# Nanobody variants against a DUF4253 domain-containing protein

Target, a DUF4253 domain-containing protein from Gammaproteobacteria: MNEFDIIKEKKTNGANYDLSSEDIINKLIDWNSKYGVSISHVDHNRFEISFTTLPDNLEALAQDIYSFCPDIIEQGYGCLDEMIEMFEESEQLIPDSIKEQIEGVDLNDDGYGLKVLQNVMSKDKKLVLWWD

Starting nanobody, numbered sequentially rather than by an antibody scheme: QVQLVESGGGLAQAGGSLRLSCAASGRTSNIKIMAWFRQPPGKEREFVAAGTLPSGSTYYADSVKGRFTISRDNAKNTVYLQMNSLKPEDTAVYYCAASYLFGSYDEDYYVYWGQGTQVTVSS

In silico complex, binder last:
């Protein structure tokens, strides 16, 4: 019995990237063996993942996460410059949580989304993964 | 640059139904997600439901799953919240919110907000 069987029960998948529930379970087993992981809030195309242990250098893991779940960069952390612009155009303050995520990150750097992802992992050791 | 206007709030009896609407106007082409949040009396604002573009995926807080349904009319840039089997605990100000980014039930990722509509459920 496998704590990731909830992925099969919920039929969680990344169909827009040809990822089946089995592909997701296999990835979680691999990450669990390396880092220790747990999942929560499992839905049909998303879940929260928590890491017990992270490597000192997060670059390789961040790239692995991006390859597995491109949407969290392509439609998320890689788009924070546009979202910040929208807050500013609406004369709203940028929320503190977003300021923390971009701390030390050059938003003019083409690959900045991977650096934001590293900030998020280093602070909380958890992420929401989603395909949409 | 985007305005959200909620409607449909009001008084209901426990077990009853209400339907909320949120019409978006202005520069709506950048909106990727529309959501409902609610603020119960004396409590923090909490996520209720969301719907995404282009897939139309829907997400619900556990407290409303099976009772509330979010839907969307893309031609009218309007999102709806059908609230069935209402409970006194559903009493709150309901807010429509919209964002360019998907990825969080966290209100901090929502740029545009409506003014809210009161829902009151009496026992």
């Amino acid at each position: 019995m496998n704590e990731f069987d909830i992925i099969k029960e919920k039929k969680t998948n990344g169909a827009n990237y040809d990822l089946s529930s089995e592909d997701i379970i296999n990835k979680l087993i691999d990450w669990n063996s390396k880092y220790g992981v747990s999942i929560s809030h499992v839905d049909h195309n998303r879940f929260e993942i928590s890491f017990t242990t992270l490597p000192d250098n997060l670059e390789a893991l961040a790239q692995d996460i991006y390859s597995f779940c491109p949407d969290i960069i392509e439609q998320g952390y890689g788009c924070l410059d546009e979202m910040i612009e929208m807050f500013e155009e609406s004369e709203q303050l940028i929320p503190d949580s977003i300021k923390e995520q971009i701390e030390g990150v050059d938003l003019n750097d083409d690959g900045y989304g991977l650096k934001v992802l590293q900030n998020v992992m280093s602070k909380d050791k958890k992420l929401v993964l989603w395909w949409d | 640059q985007v305005q959200l206007v909620e409607s449909g709030g009001g008084l209901a009896q426990a077990g009853g139904s209400l339907r909320l609407s949120c019409a978006a106007s202005g520069r709506t082409s950048n909106i990727k997600i529309m959501a409902w949040f609610r603020q119960p009396p004396g409590k923090e604002r909490e996520f209720v439901a969301a719907g995404t573009l282009p897939s139309g995926s829907t997400y619900y807080a556990d407290s409303v799953k099976g009772r509330f349904t979010i839907s969307r009319d893309n031609a009218k840039n309007t999102v709806y919240l059908q609230m069935n089997s209402l409970k006194p605990e559903d009493t709150a100000v309901y807010y429509c919110a919209a964002s360019y980014l998907f990825g969080s039930y966290d209100e901090d990722y929502y740029v545009y907000w409506g003014q809210g509509t009161q829902v009151t459920v009496s026992s």

Every structure here is a prediction, and each effect on binding is a computed judgment of the modelled interface, not a measurement.

## CDR3 and its partners on the target

What do D108S and Y112W do to the starting nanobody, the first template? Its Asp108 rests against target Pro95 and hydrogen-bonds to Ser97, while its Tyr112 grazes Met86 and Ser90.

Result: Computed binding goes down. Trp112 reaches target Met83, Met86 and Phe87, but Ser108 has no lasting contact, and the nanobody shifts, losing hydrogen bonds elsewhere. The added hydrophobic contact apparently cannot offset these losses.

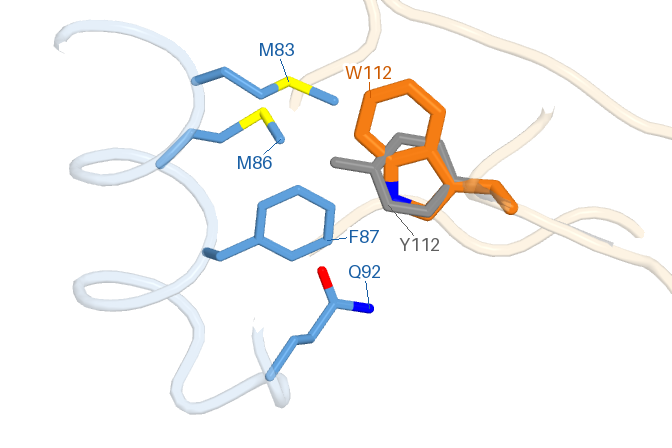
Y112W near target Met83, Met86 and Phe87, with the old binder overlaid on the new pose; old side chains are gray, new ones orange and target residues blue. Throughout, dashed lines are the polar contacts of just the one model drawn; the discussion ignores those that don't recur across predictions.

How does a variant with Y59W, Y105E and Y110W fare? In CDR2, Tyr59 hydrogen-bonds to target Asn45 and Asp132 and leans on Arg46. In CDR3, Tyr105 also meets Arg46, and Tyr110 brushes Phe87.

Result: The changes are expected to hurt. Trp59 keeps only the Arg46 contact, Glu105 hardly reaches that arginine, and Trp110 adds nothing. An opposite charge may be a poor substitute for a ring lying against arginine.

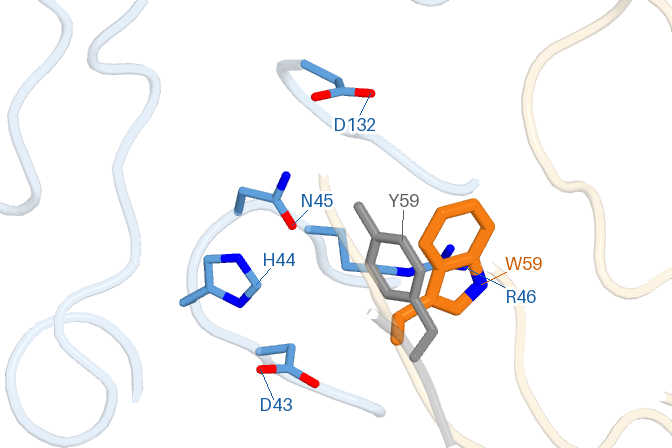
Y59W beside target Asn45, Arg46 and Asp132.

What about F102V with Y109S? The nanobody's Phe102 sits against target Trp130, and its Tyr109 contacts Met83 and Ile98 and hydrogen-bonds to Gln101.

Result: This pair is expected to reduce affinity. Val102 retains Trp130 and adds Gln75, whereas Ser109 only skims Met83. The likelier cost is at 109, where serine is too short to bridge the target's helices.

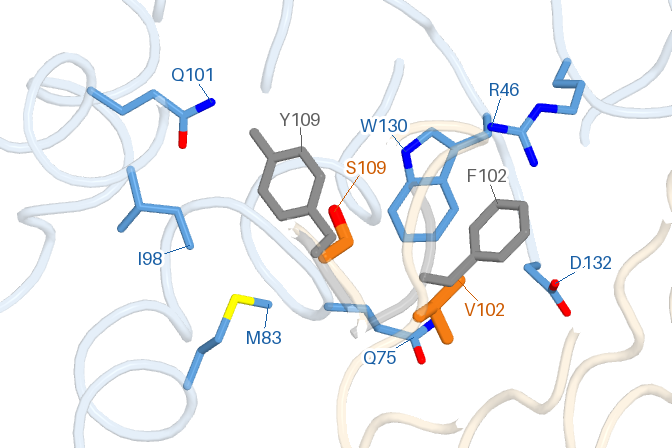
F102V and Y109S with target Gln75, Met83, Ile98, Gln101 and Trp130.

What follows from T58N, Y100F and D108L? The nanobody's Thr58 grazes target His44, Tyr100 contacts Met86 and hydrogen-bonds to Glu82, and Asp108 bonds to Ser97.

Result: Computed binding goes down sharply. Asn58 remains peripheral, while Phe100 and Leu108 add contacts with target Cys79 and Ile98, respectively. Both give up their hydrogen bonds, and the nanobody's Ser55 loses its bond to Asp132. Trading polar pairings for hydrophobic contact may explain the drop.

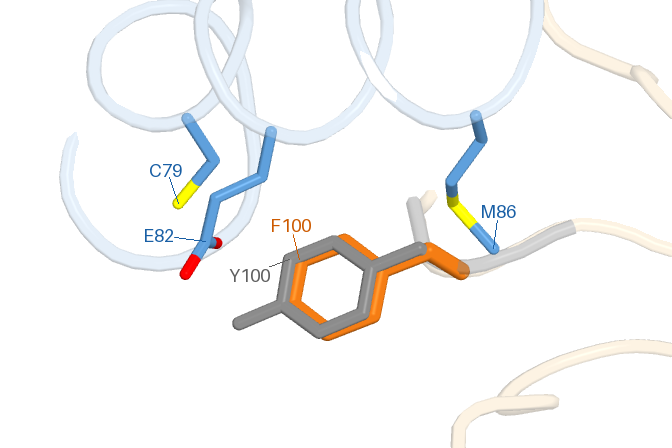
Y100F among target Cys79, Glu82 and Met86.

## Around target Asp132, Trp130 and Arg46

How do T52L and D106H compare with the template? The nanobody's Thr52 hydrogen-bonds to target Asp132, and its Asp106 lies at the fringe of Ser97.

Result: Computed binding is about the same. Leu52 touches Asp132 without bonding, and His106 makes no stable contact. A new hydrogen bond from the nanobody's Tyr105 to Arg46 may compensate.

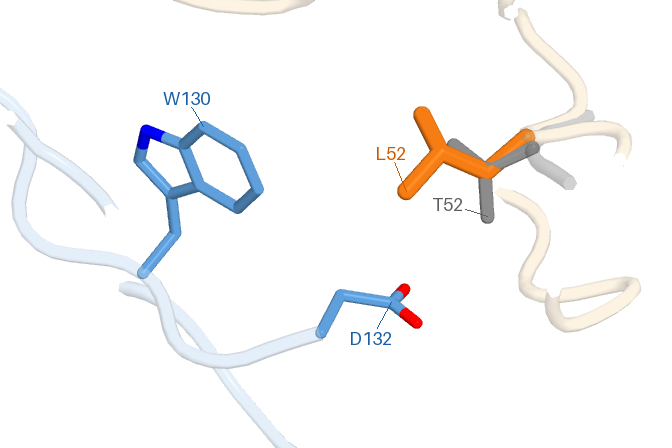
T52L near target Trp130 and Asp132.

What happens with S99F, F102W and G103F in CDR3? Ser99 grazes target Met83, Phe102 meets Trp130, and Gly103 lies just within reach of Val128 and Trp130.

Result: The variant is expected to hurt a great deal. Phe99 contacts target Met83, Trp102 spreads onto Gln75, Gly76 and Leu80, and Phe103 displaces the nanobody's Tyr105 from Arg46. The contacts alone do not explain so large a drop, though the bulky rings may strain the loop.

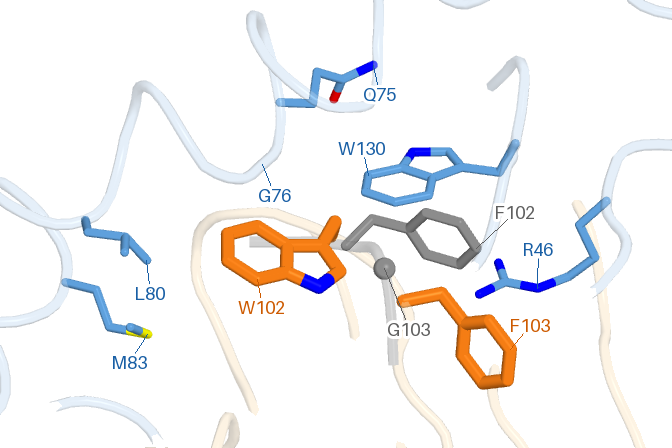
F102W and G103F with target Arg46, Gln75, Leu80 and Trp130.

What is the effect of S55H and Y105F? The nanobody's Ser55 hydrogen-bonds to target Asp132, and its Tyr105 lies against Arg46.

Result: They are expected to enhance affinity, and this variant becomes the template. His55 keeps the hydrogen bond and adds contact with Asn16, while Phe105 stays on Arg46. Histidine plausibly covers more surface while still satisfying the acid, though neither change is tried alone.

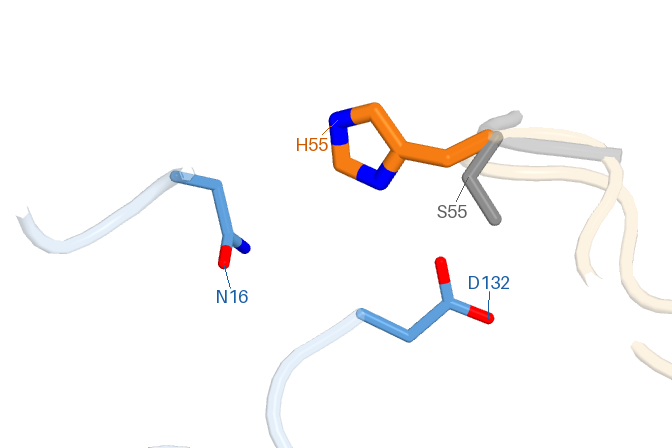
S55H beside target Asn16 and Asp132.

What about S57E and F102L? In this template, Ser57 hydrogen-bonds to target Asn45 and Asp132, and Phe102 contacts Gln75 and Trp130.

Result: Little difference in affinity is expected, so the template stays. Glu57 bonds to target His44, and Leu102 forms a backbone-to-backbone hydrogen bond with Gln75, but the nanobody's His55 loses its bond to Asp132. Position 102 seems not to need a ring.

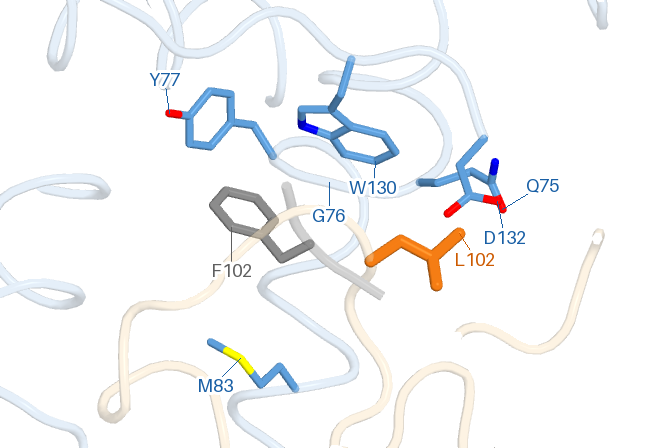
F102L near target Gln75, Trp130 and Asp132.

How do I33A, S57N and F102T fare together? Ile33 in CDR1 has no regular target contact, Ser57 bonds to target Asn45 and Asp132, and Phe102 touches Gln75 and Trp130.

Result: Computed binding goes up, and all three changes enter the template. Ala33 stays off the target, Asn57 bonds to His44 and Asp132, and Thr102 bonds to Gln75 and Trp130, also pairing backbones with Gln75. Compact polar residues seem to suit this patch, even though the nanobody's His55 and Tyr100 lose their hydrogen bonds.

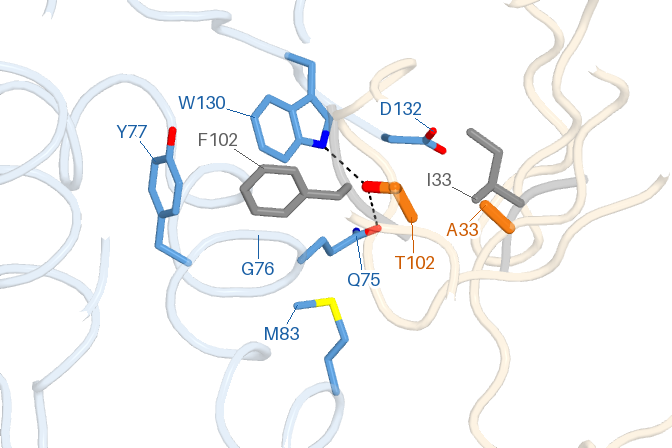
F102T and I33A, with target Gln75, Trp130 and Asp132.

## The His44 loop and the Trp130 strand

What do Y59D and Y100S do? The nanobody's Tyr59 lies along target His44, Asn45 and Arg46, bonding to Asn45 and Asp132, and its Tyr100 contacts Glu82 and Met86.

Result: Computed binding holds roughly level. Asp59 gives up the tyrosine's contacts and sits near the like-charged target Asp43, while Ser100 keeps only Met86. New CDR2 contacts with Asp132 may compensate, and neither tyrosine appears essential.

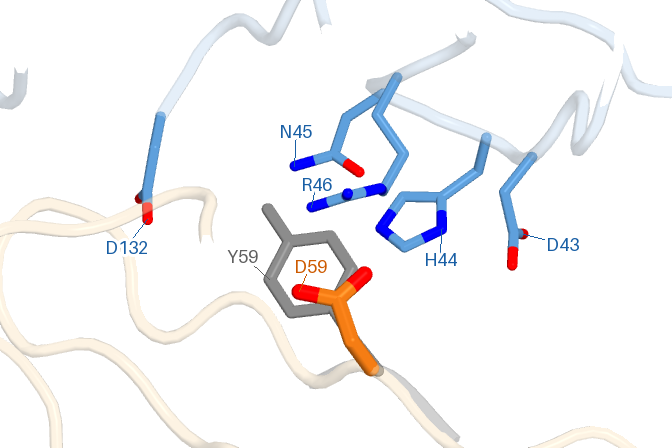
Y59D beside target Asp43, His44, Asn45 and Arg46.

What comes of G103R with F105Y? The backbone of the nanobody's Gly103 hydrogen-bonds to target Arg46, which Phe105 also touches.

Result: The pair is expected neither to help nor to hurt. Arg103 bonds to target Tyr77 and contacts Trp130, and Tyr105 extends to Val128 and Trp130. Lost CDR1 contacts with Glu82 and Met86 may cancel these gains.

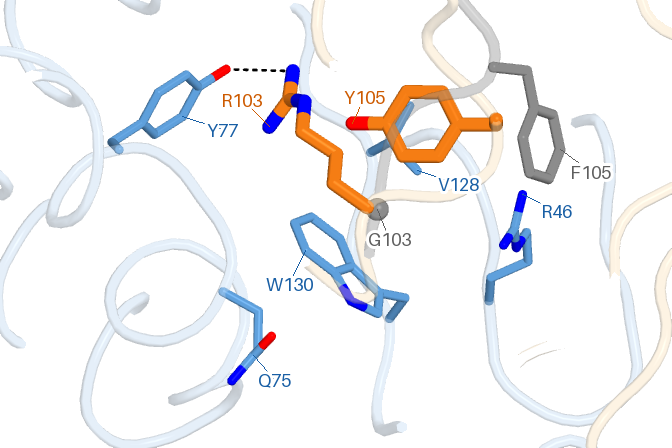
G103R and F105Y with target Arg46, Tyr77, Val128 and Trp130.

And H55R, Y59D and F105Y? The template's His55 contacts target Asn16 and Asp132, Tyr59 covers His44 through Arg46, and Phe105 meets Arg46.

Result: Expected affinity is essentially unchanged. Arg55 keeps both partners and adds a backbone hydrogen bond with Asp132, and Tyr105 bonds to Arg46. These may balance Asp59, which again lies near target Asp43.

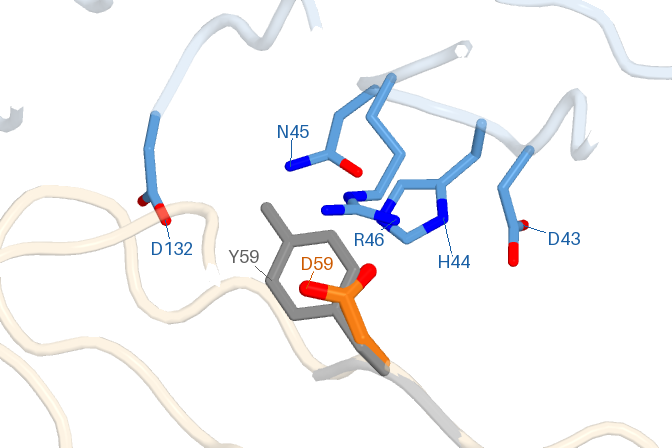
Y59D near target Asp43, Asn45, Arg46 and Asp132.

How does the template respond to N30G and S104L? Its Asn30 hydrogen-bonds to target Glu82, and its Ser104 has no consistent partner.

Result: The changes are expected to help, and both are carried forward. Gly30 largely lets go of Glu82, but Leu104 settles against target Tyr77, Val128 and Trp130. Covering this hydrophobic patch is the likely source of the gain.

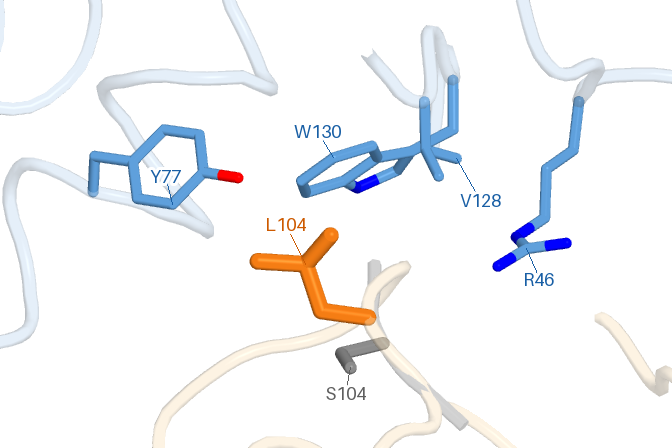
S104L among target Tyr77, Val128 and Trp130.

What about R27G, Y59N and L104Q? The nanobody's Arg27 brushes target Glu89, Tyr59 bonds to Asn45 and Asp132, and Leu104 covers Tyr77, Val128 and Trp130.

Result: Computed binding barely moves. Gly27 is out of contact and Gln104 retains only Trp130, but Asn59 bonds to target Asp43 and Asn45. These bonds, with new contacts elsewhere, may offset the lost leucine.

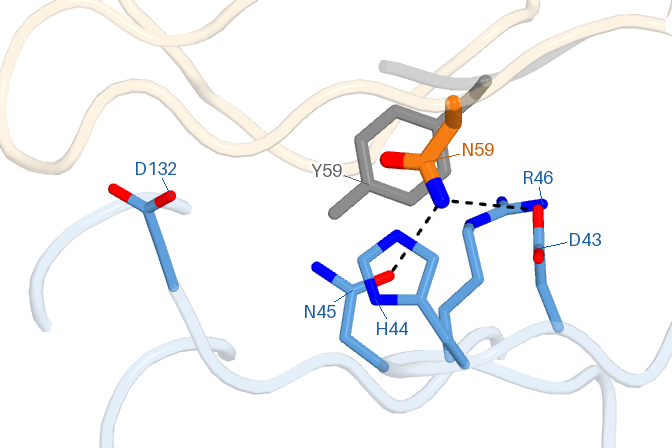
Y59N beside target Asp43, His44 and Asn45.

## Gln75 and its helix

What is the effect of P54R and T102R? The nanobody's Pro54 grazes target Gln75 and Asp132, and its Thr102 hydrogen-bonds to Gln75 and Trp130.

Result: They are expected to reduce affinity. Arg54 finds no partner. Arg102 keeps the backbone pairing but loses threonine's other hydrogen bonds, and neighboring Leu101 leaves target Cys79 and Leu80. Arginine is probably too long for this site.

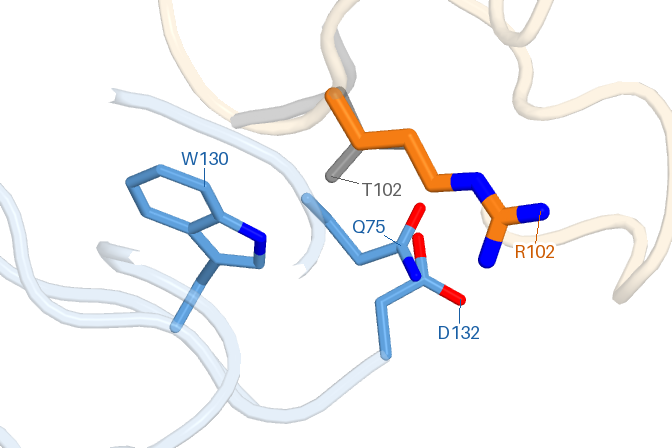
T102R near target Gln75, Trp130 and Asp132.

How do Y59R, Y100F and L101M fare? The template's Tyr59 lies along target His44 through Arg46, Tyr100 meets Glu82 and Met86, and Leu101 nestles among Gly76, Cys79, Leu80 and Met83.

Result: Computed binding goes down. Phe100 and Met101 keep the same partners, whereas Arg59 loses the tyrosine's hydrogen bonds and sits against target Arg46. Charge repulsion is a plausible cause.

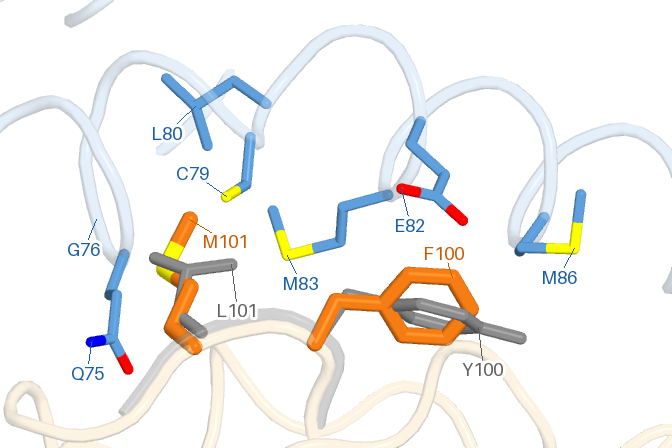
L101M and Y100F with target Cys79, Leu80, Glu82, Met83 and Met86.

## What this target wants

The best design carries N30G, I33A, S55H, S57N, F102T, S104L and Y105F. Its modelled interface is confident, and its computed binding is far above that of the starting nanobody.

Final sequence: QVQLVESGGGLAQAGGSLRLSCAASGRTSGIKAMAWFRQPPGKEREFVAAGTLPHGNTYYADSVKGRFTISRDNAKNTVYLQMNSLKPEDTAVYYCAASYLTGLFDEDYYVYWGQGTQVTVSS

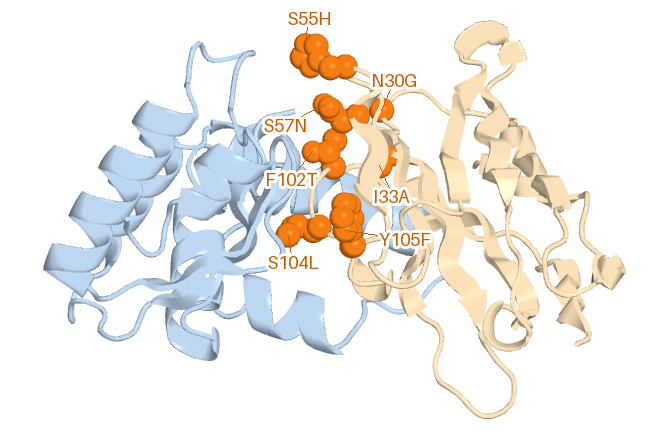
The final complex, with the target pale blue, the nanobody pale orange and the side chains that differ from the start as orange spheres.

The predictions favor a CDR3 that lays hydrophobic side chains on the target's helices: Leu101 near Leu80 and Met83, Tyr109 reaching Ile98 and Gln101, and Val111 on Met86 and Phe87. They also favor a small hydrogen-bonding residue at nanobody position 102, leucine at 104 against target Tyr77, Val128 and Trp130, a ring at 105 on Arg46, and Asp108 paired with Ser97.

In CDR2, they favor polar residues around target Asp132, such as Thr52, His55 and Asn57. Position 59 accepts tyrosine, asparagine or aspartate, while variants with tryptophan or arginine there fare worse.

The predictions argue against crowding nanobody positions 99, 102 and 103 with large rings, placing arginine at 102, shortening Tyr109 or replacing Asp108. Because every variant combines changes, these preferences remain inferences.